The target was a transposon-transfer assisting family protein from Eubacteriales, with the sequence: MMFTVEEMNLIRAMDHTCRRMAIFDIKTSIPNIEDHELKELCEKALKKISAMTDADFAAIDFAVYEEVEENE

The binder was a nanobody (VHH) that started from the sequence: QLQLVESGGGLVQAGGSMRLSCAASGTSYIQAMGWHRQAPGKQRELVARIGNGITIYDDSVKGRFTISRDNTKNTVYLQMNSLKVEDTAVYYCAATVISFSGKIVRRYTYWGQGTQVTVSS

Structure prediction before any mutation:
Amino acid sequence: MMFTVEEMNLIRAMDHTCRRMAIFDIKTSIPNIEDHELKELCEKALKKISAMTDADFAAIDFAVYEEVEENE
Amino acid sequence: QLQLVESGGGLVQAGGSMRLSCAASGTSYIQAMGWHRQAPGKQRELVARIGNGITIYDDSVKGRFTISRDNTKNTVYLQMNSLKVEDTAVYYCAATVISFSGKIVRRYTYWGQGTQVTVSS
């Protein structure tokens, strides 16, 4: 299962400590999204995360350089 | 720009019940609200989280604790039943705001001050 760069960036912004938390964050975000392209990105990422095991998700290295602030 | 006001907490005998409340004020859309707890010498741990009717519970509290949210008041409640000495901790309300600006996604967590829950044997 391969994530695009945009999907990786999305997941890094969420609670990705485990698969269950990433699914929760993405699912609870979708109703608040008005931008159709961003909503589609969330739905695609959610579908991929939902299709893998907890172990597969835990093995993914999300350590990618990020220029935005991590705090409030 | 989100403030959380916790209420409830205190001393209760094992087997008893207690209800915590947390009200959020501010202009931000709150994607999820929940409770974490920190026992002496331990790290802060998730207890329960709720967003859009979806709930997550730590395994240690399933069947005993119930999280609920009044969306009209931006208030989350934690009903704690069948309390055990192991439930003794400072309980922190948490609220999650996820903001979208174009393709940029930012996740913020806001915390209450914490309220002590002590379960005596």

The site was largely helical and included target residues R20, M21, F24, D25, K27, T28, S29, N32, E37 and L38, with M14, D15 and I33 in adjoining loops. Residues are numbered sequentially along each chain, not by an antibody scheme. All complexes described here were modelled, and all binding outcomes were predicted rather than measured.

## I56L+T96V+K103R

The first variant combined I56L in CDR2 with T96V and K103R in CDR3, and its predicted affinity was higher than that of the starting design. Leucine 56 lay against target R20, M21 and F24, as isoleucine had, and position 96 made no lasting contact in either form. R103 kept the salt bridge to target E37 and also packed against that residue.

Elsewhere, binder Q31 gained a hydrogen bond to target S29, binder I54 reached target T28 and binder D59 paired with target R20, while binder I98 lost its packing against target M14 and D25. No single substitution could be credited, and all three were carried forward in the reference, the best design so far.

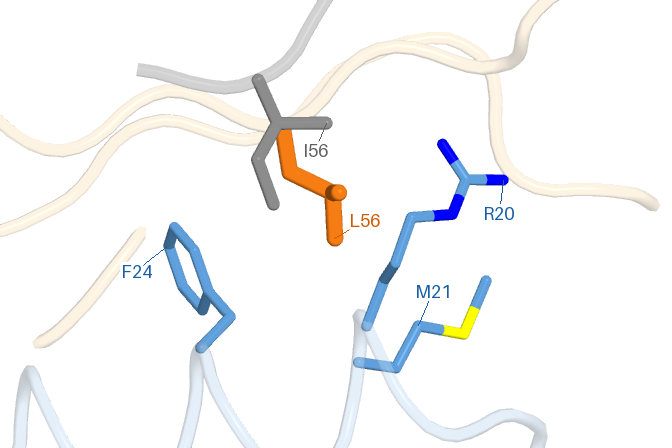
I56L beside target R20, M21 and F24, with the old side chain in gray, the new one in orange and target residues in blue. Dashes in these pictures mark polar contacts in a single prediction; the discussion ignores those that don't recur across predictions.

## T109E

With T109E in CDR3, predicted affinity increased. Threonine had formed backbone-to-backbone hydrogen bonds with V68 and E70 in the target's acidic tail, whereas glutamate had no persistent partner. Binder Q31 gained a hydrogen bond to target N32, but the contacts did not clearly explain the benefit. T109E became part of the reference.

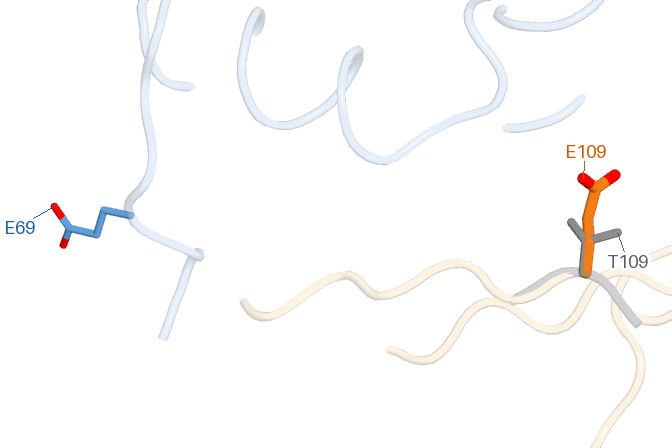
T109E shown with target E69.

## Q31Y+R49S+I54L

Q31Y in CDR1, together with R49S and I54L in CDR2, ranked far worse than the reference. Glutamine 31 had hydrogen-bonded to target T28, S29 and N32, while tyrosine merely rested against the latter two. Serine 49 still touched target F24 but could not replace the arginine's salt bridge to target D15. Leucine 54 kept the contacts of isoleucine. The lost polar interactions were the likely cause, although their separate costs were unknown.

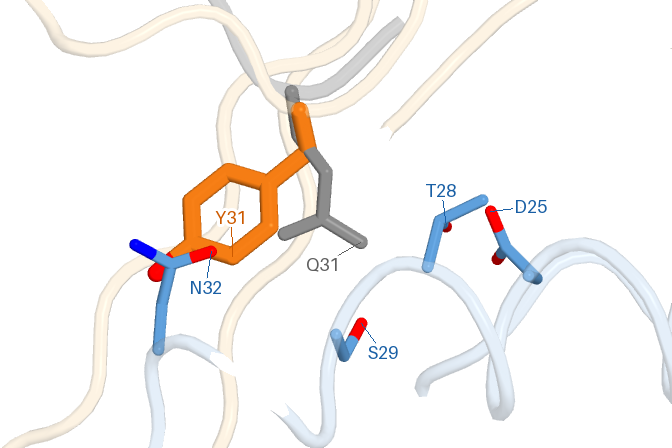
Q31Y with target D25, T28, S29 and N32.

## G51L

The CDR2 substitution G51L lowered predicted affinity sharply. Glycine had only grazed target F24 and T28, and with leucine the nanobody could not be placed reliably on the target. There were thus no new contacts to interpret, but a side chain this close to the helix may have disturbed the fit of its neighbours.

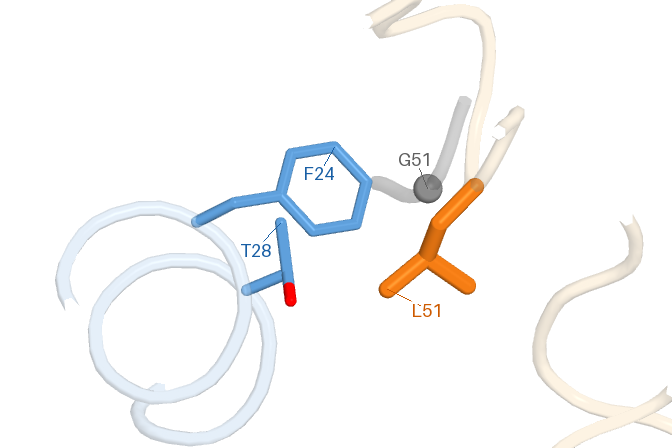
G51L beside target F24 and T28.

## A32R

A32R in CDR1 was predicted to be very harmful. The alanine methyl group had rested on target F24, and the arginine variant yielded no trustworthy binding arrangement. A long, charged side chain was probably hard to accommodate where a small nonpolar one had met the aromatic residue.

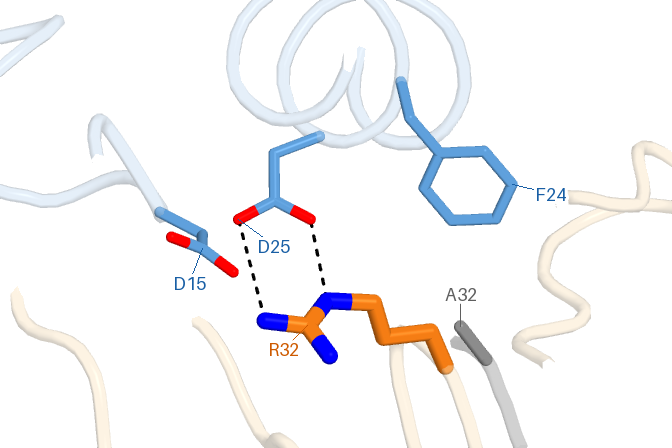
A32R with target D15, F24 and D25.

## R103K

Restoring lysine in CDR3 through R103K left predicted affinity essentially unchanged. Both side chains packed against target E37 and formed a salt bridge with it, so either positive residue appeared adequate. This suggested that K103R alone did not account for the first variant's gain. The reference kept arginine.

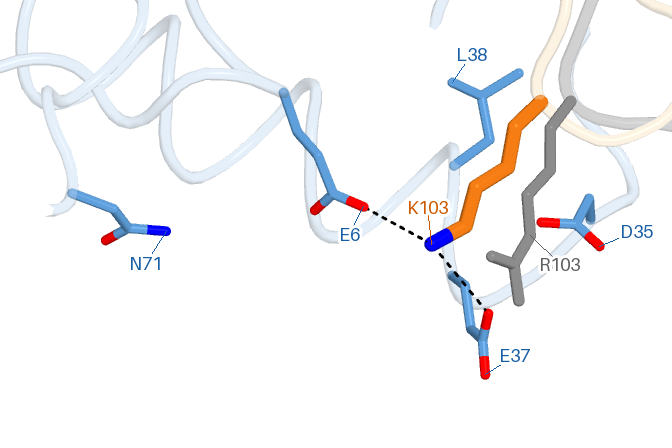
R103K among target E6, D35, E37, L38 and N71.

## G51H

The modelled interface deteriorated greatly with G51H in CDR2. Histidine packed against target F24 and T28, which glycine had scarcely reached, but the surrounding contacts suffered. Binder Q31 no longer packed against target T28, binder N52 lost its hydrogen bond to the T28 backbone, and binder I54 lost its packing on target K27. The ring seemed to gain its own contacts by displacing more useful ones.

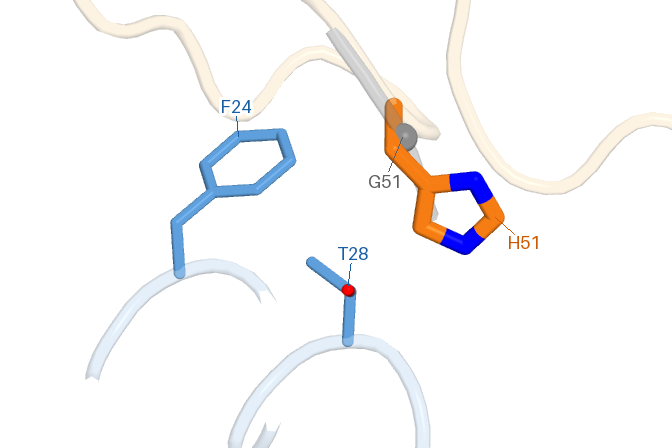
G51H beside target F24 and T28.

## I54Y

I54Y in CDR2 was predicted to be harmless, ranking about level with the reference. Tyrosine covered the same target residues as isoleucine: F24, K27 and T28. The position evidently had room for an aromatic ring, but the added size brought no advantage, and isoleucine was retained.

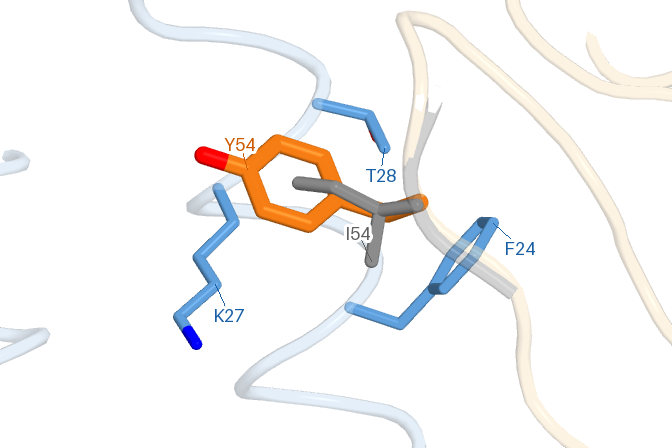
I54Y with target F24, K27 and T28.

## Q31H+N52S+I54D

Predicted affinity was much lower when Q31H in CDR1 was combined with N52S and I54D in CDR2. Histidine 31 kept the hydrogen bond to target T28 but not those to S29 and N32. The shorter serine 52 lost the bond to the target's T28 backbone, and binder A32 no longer packed against target F24. Aspartate 54 preserved the earlier packing and added a salt bridge to target K27. That new charge pair apparently could not offset the combined losses.

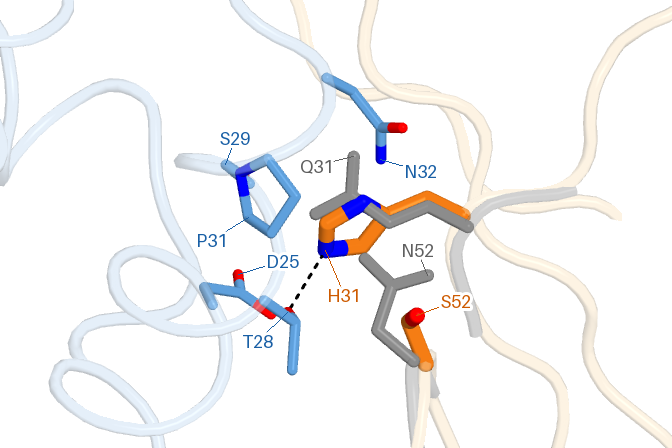
Q31H and N52S with target D25, T28, S29, P31 and N32.

## G51N

The variant carrying G51N in CDR2 ranked far worse. Unlike glycine, asparagine packed against target F24 and T28 and hydrogen-bonded to T28. Binder Q31, however, lost its packing on target T28 and its hydrogen bonds to target T28 and S29. Even a modest polar side chain was therefore costly, which pointed to limited space or a need for glycine's backbone flexibility.

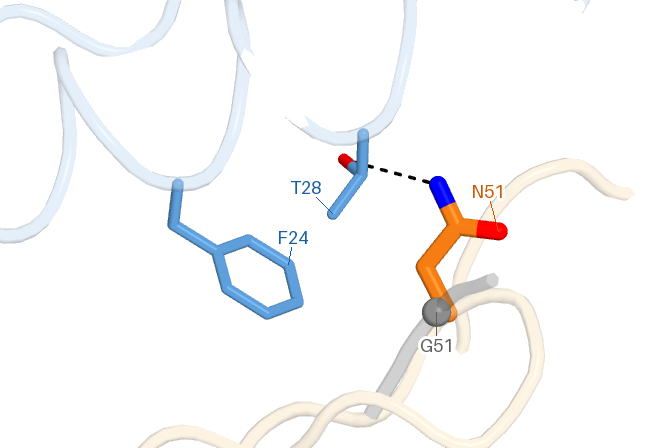
G51N beside target F24 and T28.

## Y29F+S101N+R106S

Y29F in CDR1, with S101N and R106S in CDR3, made no appreciable difference to predicted affinity. Phenylalanine lay against target N32 just as tyrosine had, suggesting that the hydroxyl group was dispensable. Binder positions 101 and 106 had no stable contact with the target before or after. None of these substitutions was adopted.

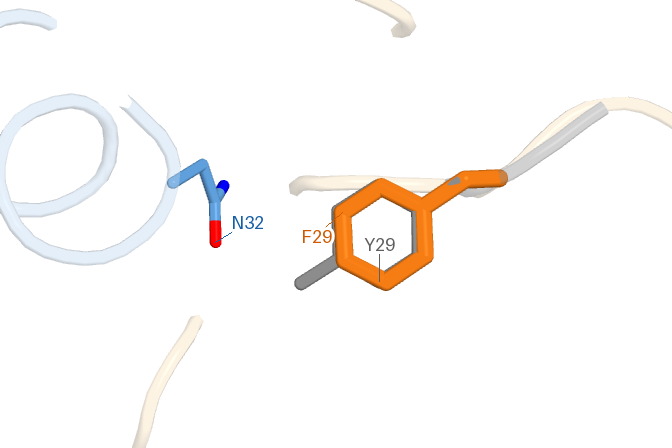
Y29F next to target N32.

## F100V

Predicted affinity decreased with F100V in CDR3. Phenylalanine had spanned target S29, N32, I33 and L38, whereas valine only brushed I33 and L38. Binder R107 gained packing against target D25, which did not make up the difference. Hydrophobic character alone seemed insufficient, since the side chain also had to be large enough to reach this patch.

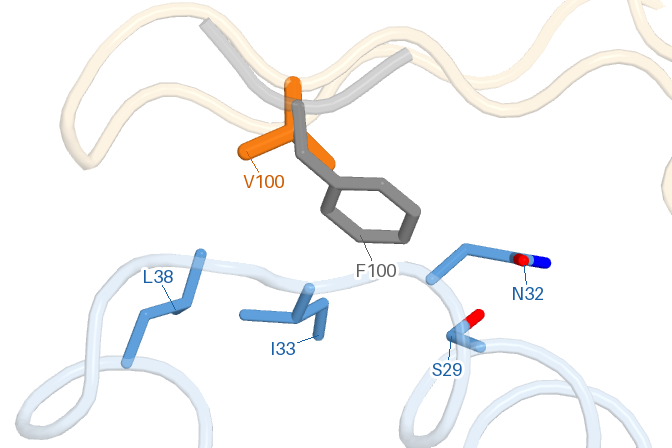
F100V with target S29, N32, I33 and L38.

## G51L+I98W+R103H

Combining G51L in CDR2 with I98W and R103H in CDR3 caused a large decrease in predicted affinity. Leucine 51 packed against target F24, D25 and T28, while binder Q31 lost its hold on target T28 and its hydrogen bond to target S29. Tryptophan 98 replaced a marginal contact with packing on target A13, M14 and D25 and a hydrogen bond to the A13 backbone, and binder R107 gained contacts nearby. Histidine 103 stayed against target E37 without the salt bridge.

G51L had been very unfavourable alone and was a plausible cause here, so the individual effects of the other two substitutions remained unresolved.

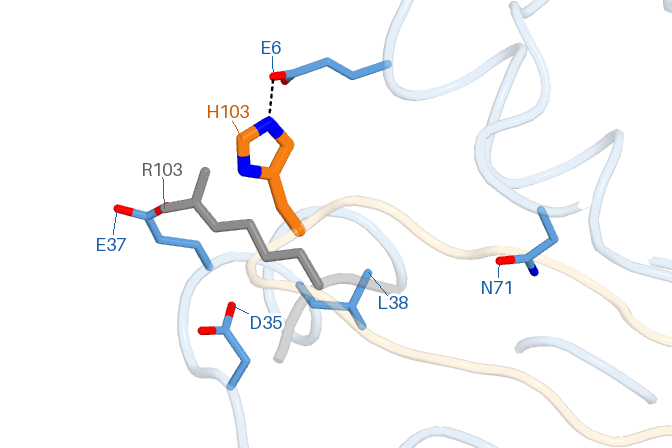
R103H among target E6, D35, E37, L38 and N71.

## R107H

R107H in CDR3 was predicted to be harmful. Arginine had packed against target M14 and D15 and formed salt bridges with both D15 and D25. Histidine, shorter and mostly uncharged, managed only the M14 contact and a hydrogen bond to D25. Binder E109 also came close to the similarly charged target D15. This acidic part of the site appeared to favour a long, positive side chain.

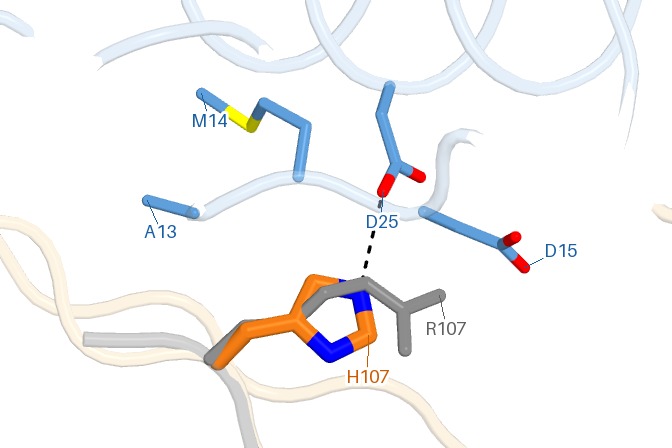
R107H with target A13, M14, D15 and D25.

## N52Y+R103E+R107Y

N52Y in CDR2, joined by R103E and R107Y in CDR3, ranked far below the reference. No dependable model of the complex emerged, so only the old contacts offered clues. The substitutions replaced the asparagine that had bonded to the backbone of target T28, put a negative charge where arginine had paired with target E37, and removed a positive partner of target D15 and D25. Any of these could have contributed.

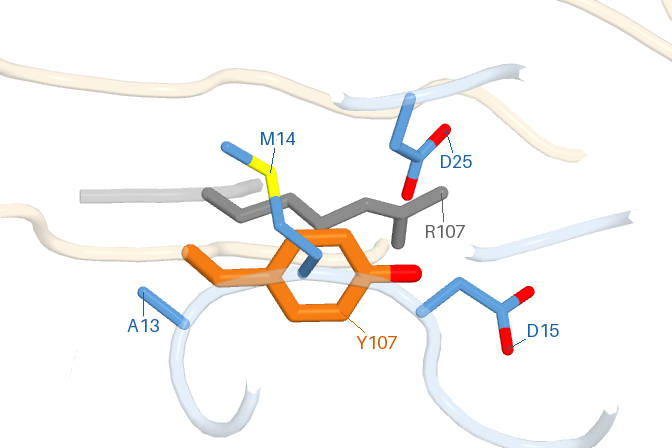
R107Y with target A13, M14, D15 and D25.

## Q31N+L56I+R106T

The modelled interface deteriorated with Q31N in CDR1, L56I in CDR2 and R106T in CDR3. Asparagine 31, one methylene shorter than glutamine, still hydrogen-bonded to target T28 and S29 but not to N32. Isoleucine 56 kept the same packing partners as leucine, and position 106 still made no steady contact.

Elsewhere, target T28 lost its backbone hydrogen bond with binder N52 and its packing with binder I54, and the salt bridge from binder D59 to target R20 disappeared. New packing of binder I98 on target M14 and binder F100 on target C42 did not compensate. The decline could not be assigned to one substitution.

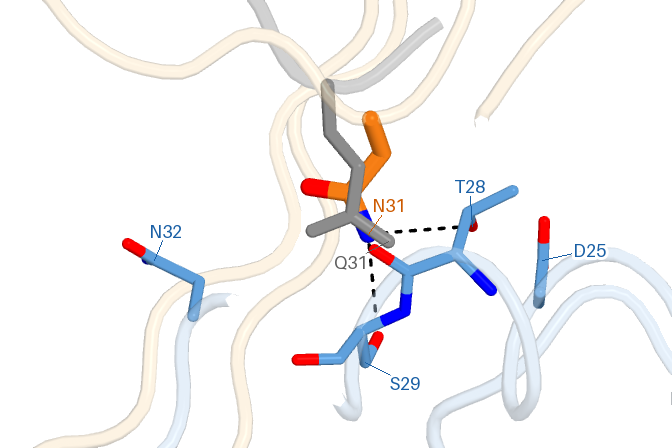
Q31N with target D25, T28, S29 and N32.

## The final design and the target's preferences

The best design was the second variant, carrying I56L+T96V+K103R+T109E. It ranked far better than the starting nanobody, and its interface was modelled with confidence.

Its sequence was: QLQLVESGGGLVQAGGSMRLSCAASGTSYIQAMGWHRQAPGKQRELVARIGNGITLYDDSVKGRFTISRDNTKNTVYLQMNSLKVEDTAVYYCAAVVISFSGRIVRRYEYWGQGTQVTVSS

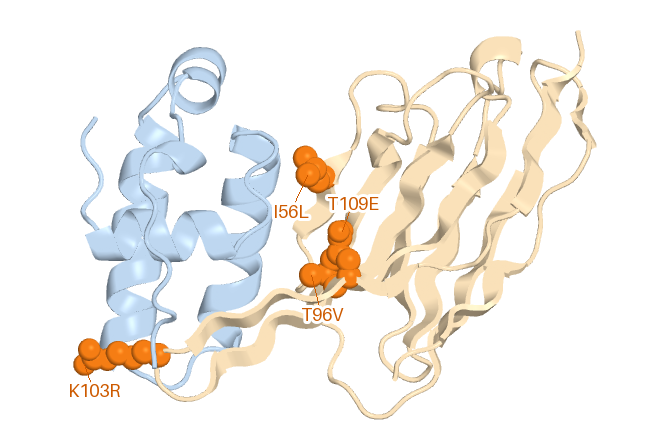
The whole final complex, with the target in pale blue, the binder in pale orange and the side chains that differ from the start as orange spheres.

The predictions favoured a close fit of CDR1 and CDR2 against the target helix bearing F24 and T28. On the binder, this meant glycine at 51 and a small residue at 32, with Q31 hydrogen-bonding to target T28, S29 and N32, and N52 to the target's T28 backbone. Nonpolar packing surrounded this core: isoleucine or tyrosine served at binder position 54, L56 covered target R20, M21 and F24, and the large ring of F100 reached target I33 and L38.

The predictions also favoured complementary charges, with binder R107 facing target D15 and D25, and arginine or lysine at 103 facing target E37. Binder R49 and D59 added salt bridges to target D15 and R20, respectively, though neither was tested alone. Binder positions 101 and 106 tolerated change, and 29 accepted either aromatic residue tried. The changes to avoid were a side chain at 51, a bulky charged residue at 32, a small residue at 100 and loss of the arginine at 107. New contacts did not raise predicted affinity when they came at the expense of the hydrogen bonds around target T28.